The target is a response regulator receiver domain-containing protein from Flavobacterium.

Target sequence: MQTNASILLIEDNLIDQLITTKLLKKTFENFHYHVVNDGKEGMDWLNAINYNSIEHLIILLDIKMPGMDGFEFLNNYDALSEELKNKTEIYMLSSTLDPNDLKKANENTYVKKLFNKPLSVDQFVEIIMH

Starting minibinder sequence: QSEIEELIEKIKRYMLYFEIMLEILAEMKANGASKEAIEEVERGMRKTREEIEILMKELEEEIKKAQ

Co-folded model of the target and the binder:
């Protein structure tokens, strides 16, 4: 069920931003897409949104970014309101499935799943539709 | 055999990635994107093609092992 869903893509690489949004828009035409370039911009966006107007938020979070990386973002995300968190799912993206990154993602209670880039839209659809 | 299936799936994803970059590149050129932005996408396409070539060689080797 995917009415009134929003996607926040936190990704510093322009090509990955473009490819990920184009792949997702082909499948999820009705979602609202928001793209930011690093973890700090992601936090700024989350602090500025009117989450009462959002039914469901999906965060796609790149692990390796300059400045605030994906795991540092999750540390800051922990301090946000429970109301926002209850509407939010977080998925991490990685160019490699580094065992250390996989372990850290599996240990973080906010992370639903870690995906290898390029994102498999079929796998992503299967996960969010359940 | 499951290694062969995993390689095939990974190759399919990279080929789709390349196809999407072609669409993006066409749109950038049509919309007058800068030469620097176009070169960045073209560089990403070359890297993706190289990854596909590596994976195709790995697949060929895995198929030989299965025979």
């Amino acid at each position: 069920m995917q009415t009134n869903a929003s996607i926040l893509l936190i990704e510093d690489n322009l090509i990955d931003q473009l490819i990920t949004t184009k792949l997702l828009k082909k499948t999820f035409e009705n979602f609202h897409y928001h793209v930011v370039n690093d973890g700090k911009e992601g936090m700024d966006w989350l602090n500025a949104i009117n989450y009462n107007s959002i039914e469901h938020l999906i965060i796609l979070l790149d692990i390796k970014m300059p400045g605030m990386d994906g795991f540092e973002f999750l540390n800051n995300y922990d301090a946000l309101s429970e109301e926002l968190k209850n509407k939010t799912e977080i998925y991490m993206l990685s160019s490699t499935l580094d065992p250390n990154d996989l372990k850290k993602a599996n240990e973080n209670t906010y992370v639903k799943k870690l995906f290898n880039k390029p994102l498999s839209v079929d796998q992503f659809v299967e996960i969010i539709m359940h | 055999q499951s290694e062969i299936e995993e390689l095939i799936e990974k190759i399919k994803r990279y080929m789709l990635y390349f196809e999407i970059m072609l669409e993006i590149l066409a749109e950038m050129k049509a919309n007058g994107a800068s030469k620097e932005a176009i070169e960045e996408v073209e560089r990403g396409m070359r890297k993706t093609r190289e990854e596909i070539e590596i994976l195709m060689k790995e697949l060929e080797e895995e198929i030989k092992k299965a025979q």

All structures and binding outcomes described here are computed, not measured.

What happens with tyrosine in place of Arg13 and aspartate in place of Ile20, both on the binder's first helix? The variant ranks worse, and the model cannot place it reliably. Arg13 lay against the target's Ser120, and Ile20 against its Ile19, Lys22 and Leu23. Burying a charge on that largely hydrophobic patch is probably costly, though either mutation could be responsible.

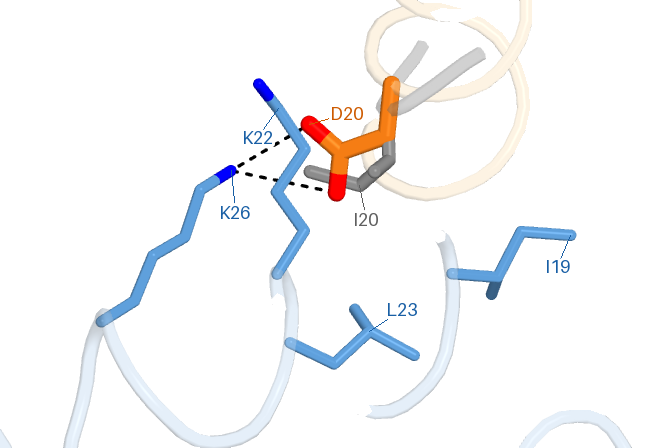
Aspartate (orange) in place of Ile20 (gray), near the target's Ile19, Lys22, Leu23 and Lys26 (blue). Throughout, dashed lines are the polar contacts of just the one model drawn; the description keeps to bonds found in a majority of the models.

How does the binder fare with arginine in place of Glu23 and valine in place of Ile24? It is a poorer predicted binder, with no dependable binding mode. Glu23 formed a salt bridge with the target's Lys22, which arginine would tend to repel. Valine may also cover less of the target's Leu18, Ile19 and Lys22 than Ile24 did.

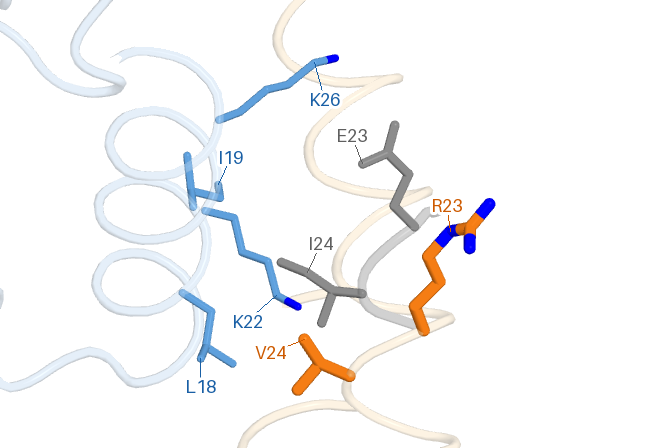
Arginine in place of Glu23 and valine in place of Ile24, near the target's Leu18, Ile19, Lys22 and Lys26.

What about histidine in place of the binder's Tyr14? This ranks better and becomes the working design. Tyr14 rested on the target's Pro118, whereas histidine makes no consistent contact. The contacts do not explain the gain, but that ring against the proline appears dispensable.

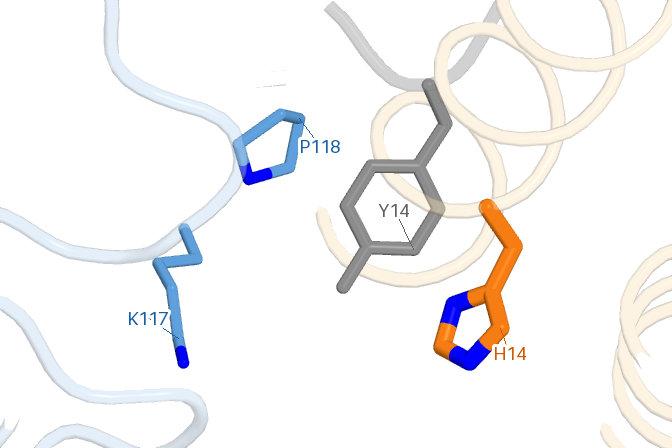
Histidine in place of Tyr14, near the target's Lys117 and Pro118.

Suppose the binder has arginine in place of Ile20 and, on its second helix, lysine in place of Glu40? The variant ranks far lower and has no reliable placement. Ile20 was touching the target's Ile19 and Leu23, and Glu40 its Leu14. Extra positive charge may suit this surface poorly, since its hydrophobic residues are flanked by lysines.

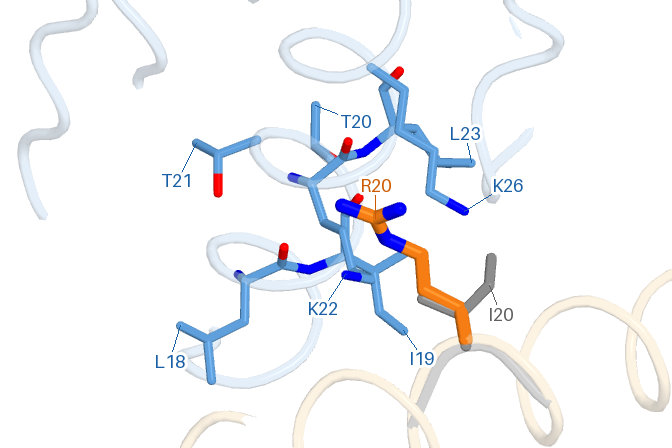
Arginine in place of Ile20, overlaid on the earlier pose near the target's Ile19, Lys22, Leu23 and Lys26.

And phenylalanine in place of Ile20, on its own? By the model, this variant is far less likely to bind, and its position on the target is uncertain. Hydrophobicity alone is evidently not enough: a rigid ring may be too bulky for the space beside the target's Ile19 and Leu23.

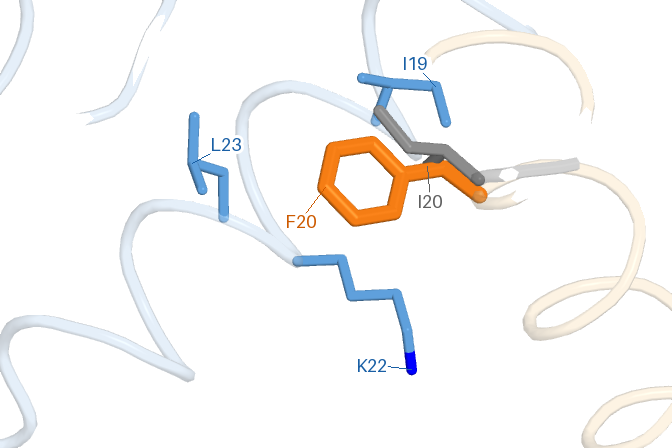
Phenylalanine in place of Ile20, near the target's Ile19, Lys22 and Leu23.

What comes of methionine in place of Ile20 with tryptophan in place of Gly44? The pair is predicted to be tolerated, with no clear gain, and is not kept. Met20 meets the target's Lys22 and Leu23 but leaves Ile19. On the second helix, Trp44 covers the target's Ile15 and Ile19, where glycine only grazed Ile15. Other contacts rearrange, and the binder's Tyr17 loses its hydrogen bond to the target's Asp16, so gains and losses may cancel.

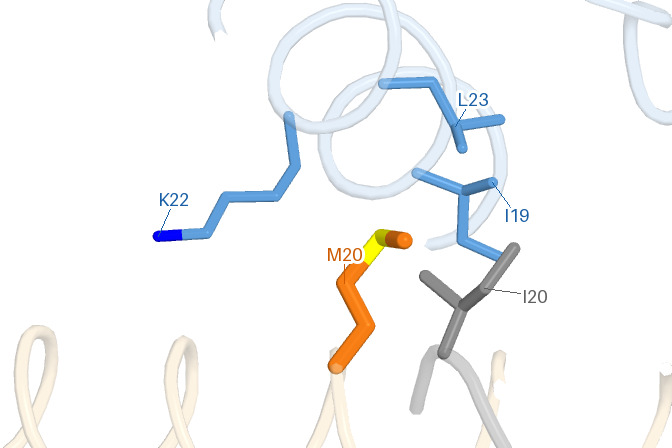
Methionine in place of Ile20, near the target's Ile19, Lys22 and Leu23.

Does aspartate in place of Glu9, on the first helix, make a difference? It ranks worse, and the model no longer settles on a binding mode. Glu9 had no regular contact with the target, so the contacts offer no explanation.

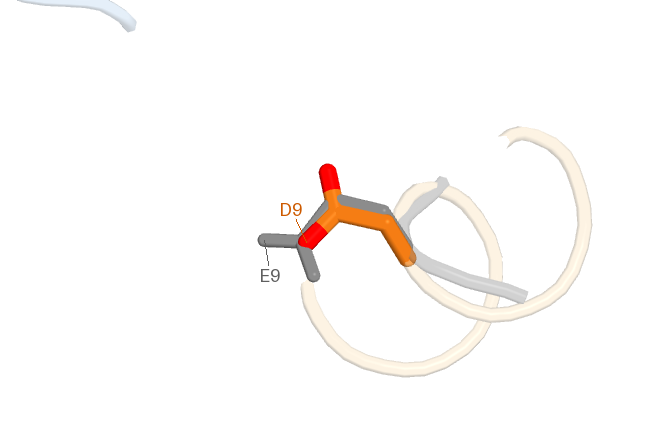
Aspartate in place of Glu9, overlaid on the earlier pose, with no target residue close enough to draw.

How about tyrosine in place of Arg13 with valine in place of Ile20? This is a much poorer predicted binder, which cannot be docked with confidence. In the working design, Arg13 lies against the target's Asn116, and Ile20 against its Ile19 and Leu23. Both variants carrying Tyr13 have lost ground, which casts suspicion on it, but each also changes position 20.

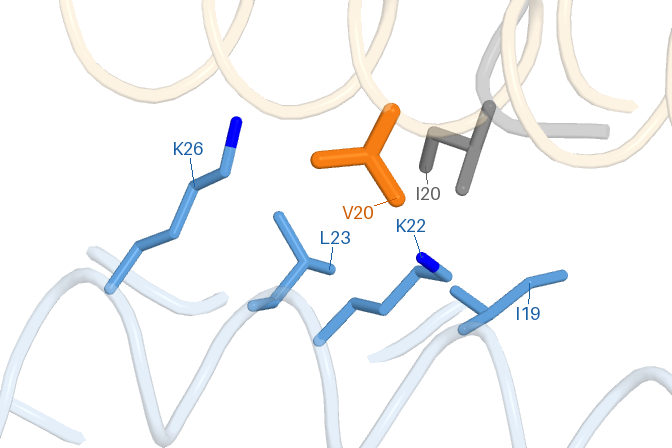
Valine in place of Ile20, near the target's Ile19, Lys22, Leu23 and Lys26.

What do glutamine in place of Glu40 and valine in place of Lys57 do on the second helix? The ranking stays about level, and the working design is unchanged. Gln40 lies against the target's Leu14 as glutamate did, suggesting that this contact needs no charge. Neither residue at binder position 57 engages the target consistently.

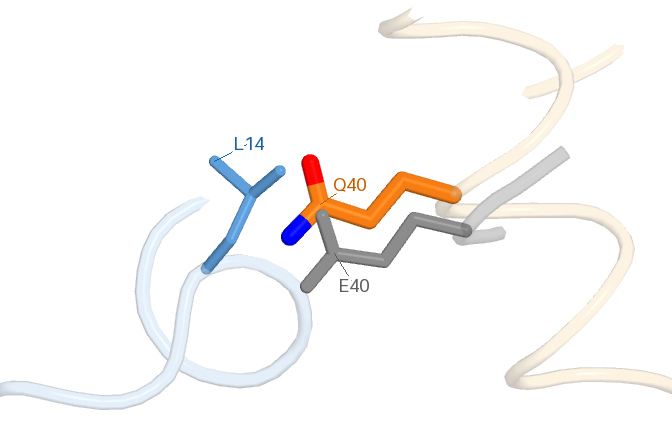
Glutamine in place of Glu40, beside the target's Leu14.

Where does the binder stand with leucine in place of Ile20 and aspartate in place of Glu40? It ranks about the same, and neither mutation is carried forward. Leucine, the same size as isoleucine, preserves the contacts with the target's Ile19 and Leu23. The shorter Asp40 only brushes the target's Leu14 and Ile15, at no evident cost in this pairing.

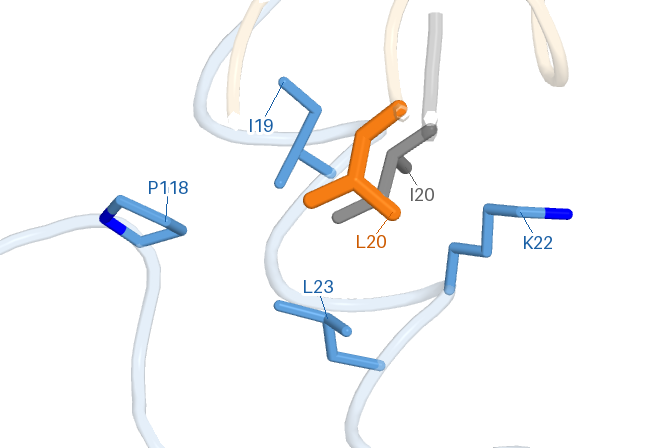
Leucine in place of Ile20, near the target's Ile19, Lys22, Leu23 and Pro118.

What follows from isoleucine in place of Glu40 and alanine in place of Gly44? Together they are predicted to be advantageous, and both enter the working design. Ile40 gives the target's Leu14 a hydrophobic partner, and Ala44 sits against its Ile15, which glycine scarcely reached. The binder's Met21 also gains contact with the target's Ile19. Closer nonpolar packing could explain the result, as could alanine's greater preference for helices.

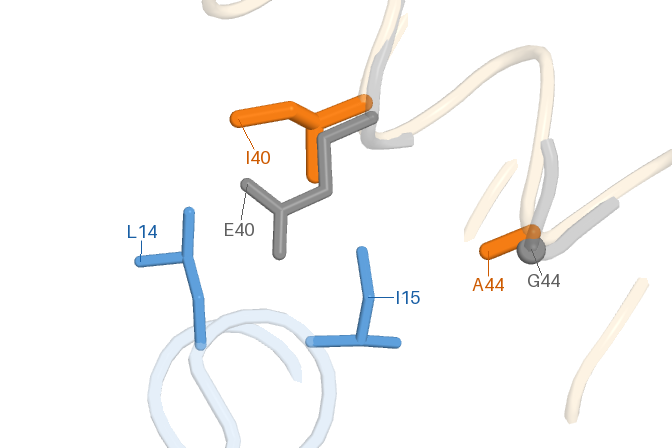
Isoleucine in place of Glu40 and alanine in place of Gly44, beside the target's Leu14 and Ile15.

What if the first helix carries isoleucine in place of Met21 and glutamine in place of Glu27? The variant ranks far worse, with no trustworthy placement. Flexible Met21 lay across the target's Ile15 and Ile19, where a branched side chain may fit poorly. Neutral glutamine cannot keep Glu27's salt bridge with the target's Lys22. Either change could account for the drop.

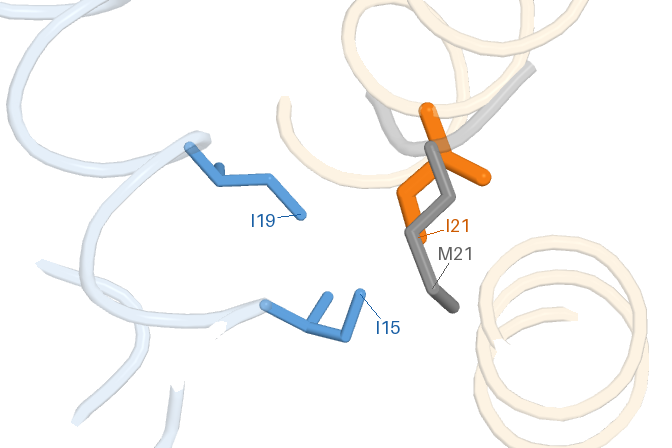
Isoleucine in place of Met21, near the target's Ile15 and Ile19.

How does threonine in place of Ile20 compare? It ranks higher and joins the working design. Thr20 keeps the contacts with the target's Ile19 and Leu23 and adds one with Lys22. A compact, partly polar side chain may suit this border between hydrophobic and charged residues. Similarly shaped valine appeared only alongside Tyr13, so the value of the hydroxyl itself remains unknown.

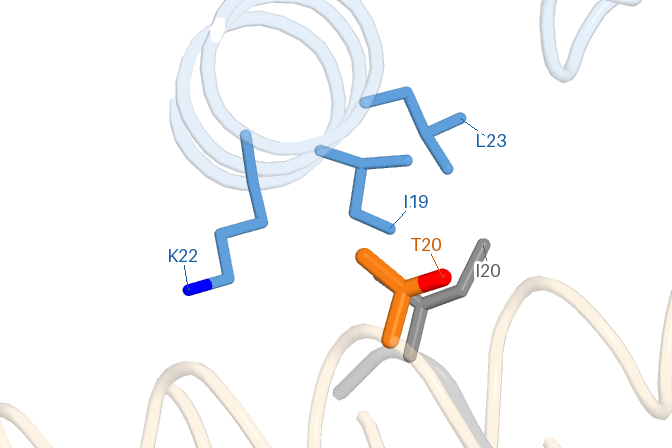
Threonine in place of Ile20, near the target's Ile19, Lys22 and Leu23.

What is the effect of alanine in place of Arg13 and aspartate in place of Glu23? The pair is predicted to be severely damaging. Arg13 spanned the target's Asn116 and Pro118, while alanine reaches only Pro118. Glu23 had a salt bridge with the target's Lys26, while aspartate merely skims Lys22 and Lys26. The binder shifts, gaining a hydrogen bond from Glu9 to the target's Ser120 but losing, among others, Met21's contact with the target's Ile15. Reach may matter at either shortened position.

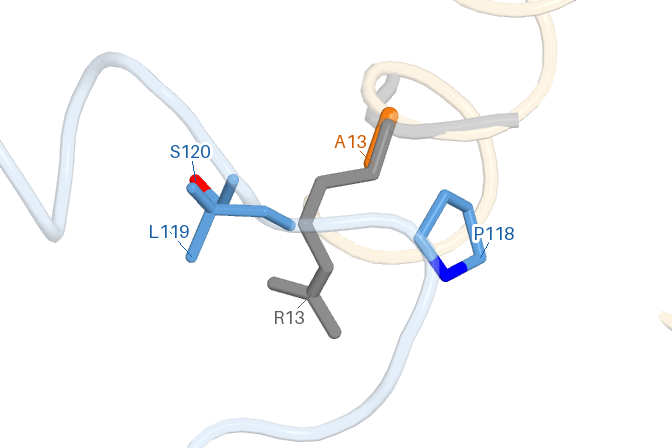
Alanine in place of Arg13, with the old binder overlaid on the new pose, near the target's Pro118, Leu119 and Ser120.

What about aspartate in place of Glu9 together with leucine in place of Ala37? This is a better predicted binder and becomes the working design. Asp9 still has no lasting contact with the target, while Leu37, on the second helix, lightly touches the target's Leu14, which alanine did not. Since Asp9 alone ranked worse, leucine is the likelier contributor, but the background has changed since then and the new contact is faint.

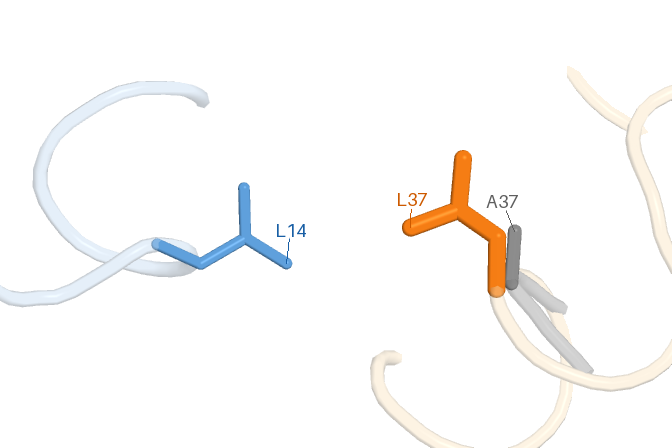
Leucine in place of Ala37, near the target's Leu14.

And glutamine in place of Ile40? The variant ranks lower. Ile40 sat against the target's Leu14, whereas glutamine only grazes Leu14 and Ile15. The binder's Arg13 gains a hydrogen bond to the backbone of the target's Pro118, but its Tyr17 loses the one to the target's Asp16. Glutamine was about level with glutamate earlier, so this comparison suggests that position 40 benefits from hydrophobicity beyond the mere removal of charge.

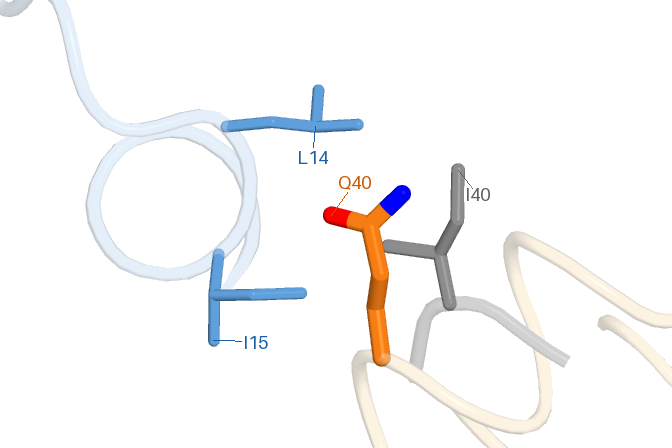
Glutamine in place of Ile40, near the target's Leu14 and Ile15.

What happens with phenylalanine in place of Tyr17 and proline in place of Met28? The model makes this variant far less likely to bind and finds no convincing placement. Tyr17 lay against the target's Ile19 and Pro118 and hydrogen-bonded to its Asp16, a bond phenylalanine's ring cannot make. Met28 covered the target's Leu18, and proline may also distort the first helix. The two effects cannot be separated.

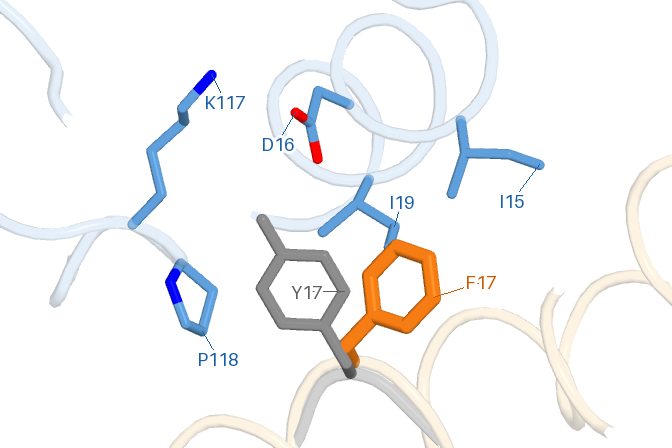
Phenylalanine in place of Tyr17, overlaid on the earlier pose near the target's Asp16, Ile19 and Pro118.

The best design overall carries Asp9, His14, Thr20, Leu37, Ile40 and Ala44. It ranks far better than the start, and its interface is predicted with confidence.

Final sequence: QSEIEELIDKIKRHMLYFETMLEILAEMKANGASKELIEIVERAMRKTREEIEILMKELEEEIKKAQ

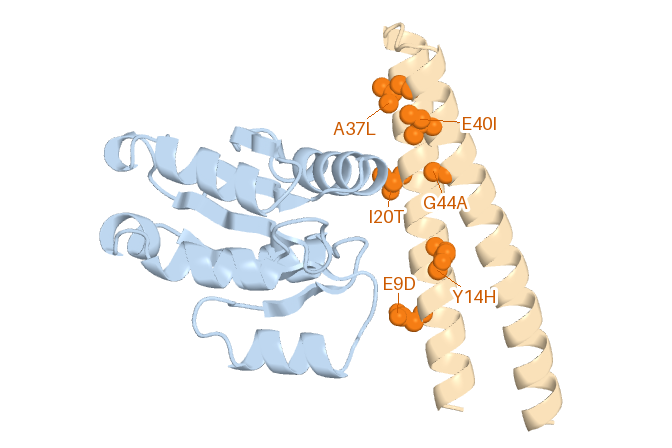
The final complex, with the target pale blue, the binder pale orange and side chains that differ from the start as orange spheres.

The predictions favor a binder that covers the target's hydrophobic helix face. The binder's Met21, Ile24 and Met28 lie over the target's Ile15, Leu18 and Ile19, while Ile40 and Ala44 give its Leu14 and Ile15 nonpolar partners. Binder position 20 does best with compact threonine and accepts isoleucine, and apparently leucine or methionine.

Around that core, the favored design keeps long acidic side chains, Glu23 and Glu27, opposite the target's Lys26 and Lys22. Its Tyr17 hydrogen-bonds to the target's Asp16, and its Arg13, Leu16 and Tyr17 gather around the target's Pro118.

The predictions argue against phenylalanine at binder position 20 and against trading Ile40 for a polar residue. More tentatively, because these mutations came in pairs, they discourage charge at position 20, replacing Arg13, Tyr17, Met21 or Ile24, disturbing either salt bridge, and putting proline in the first helix.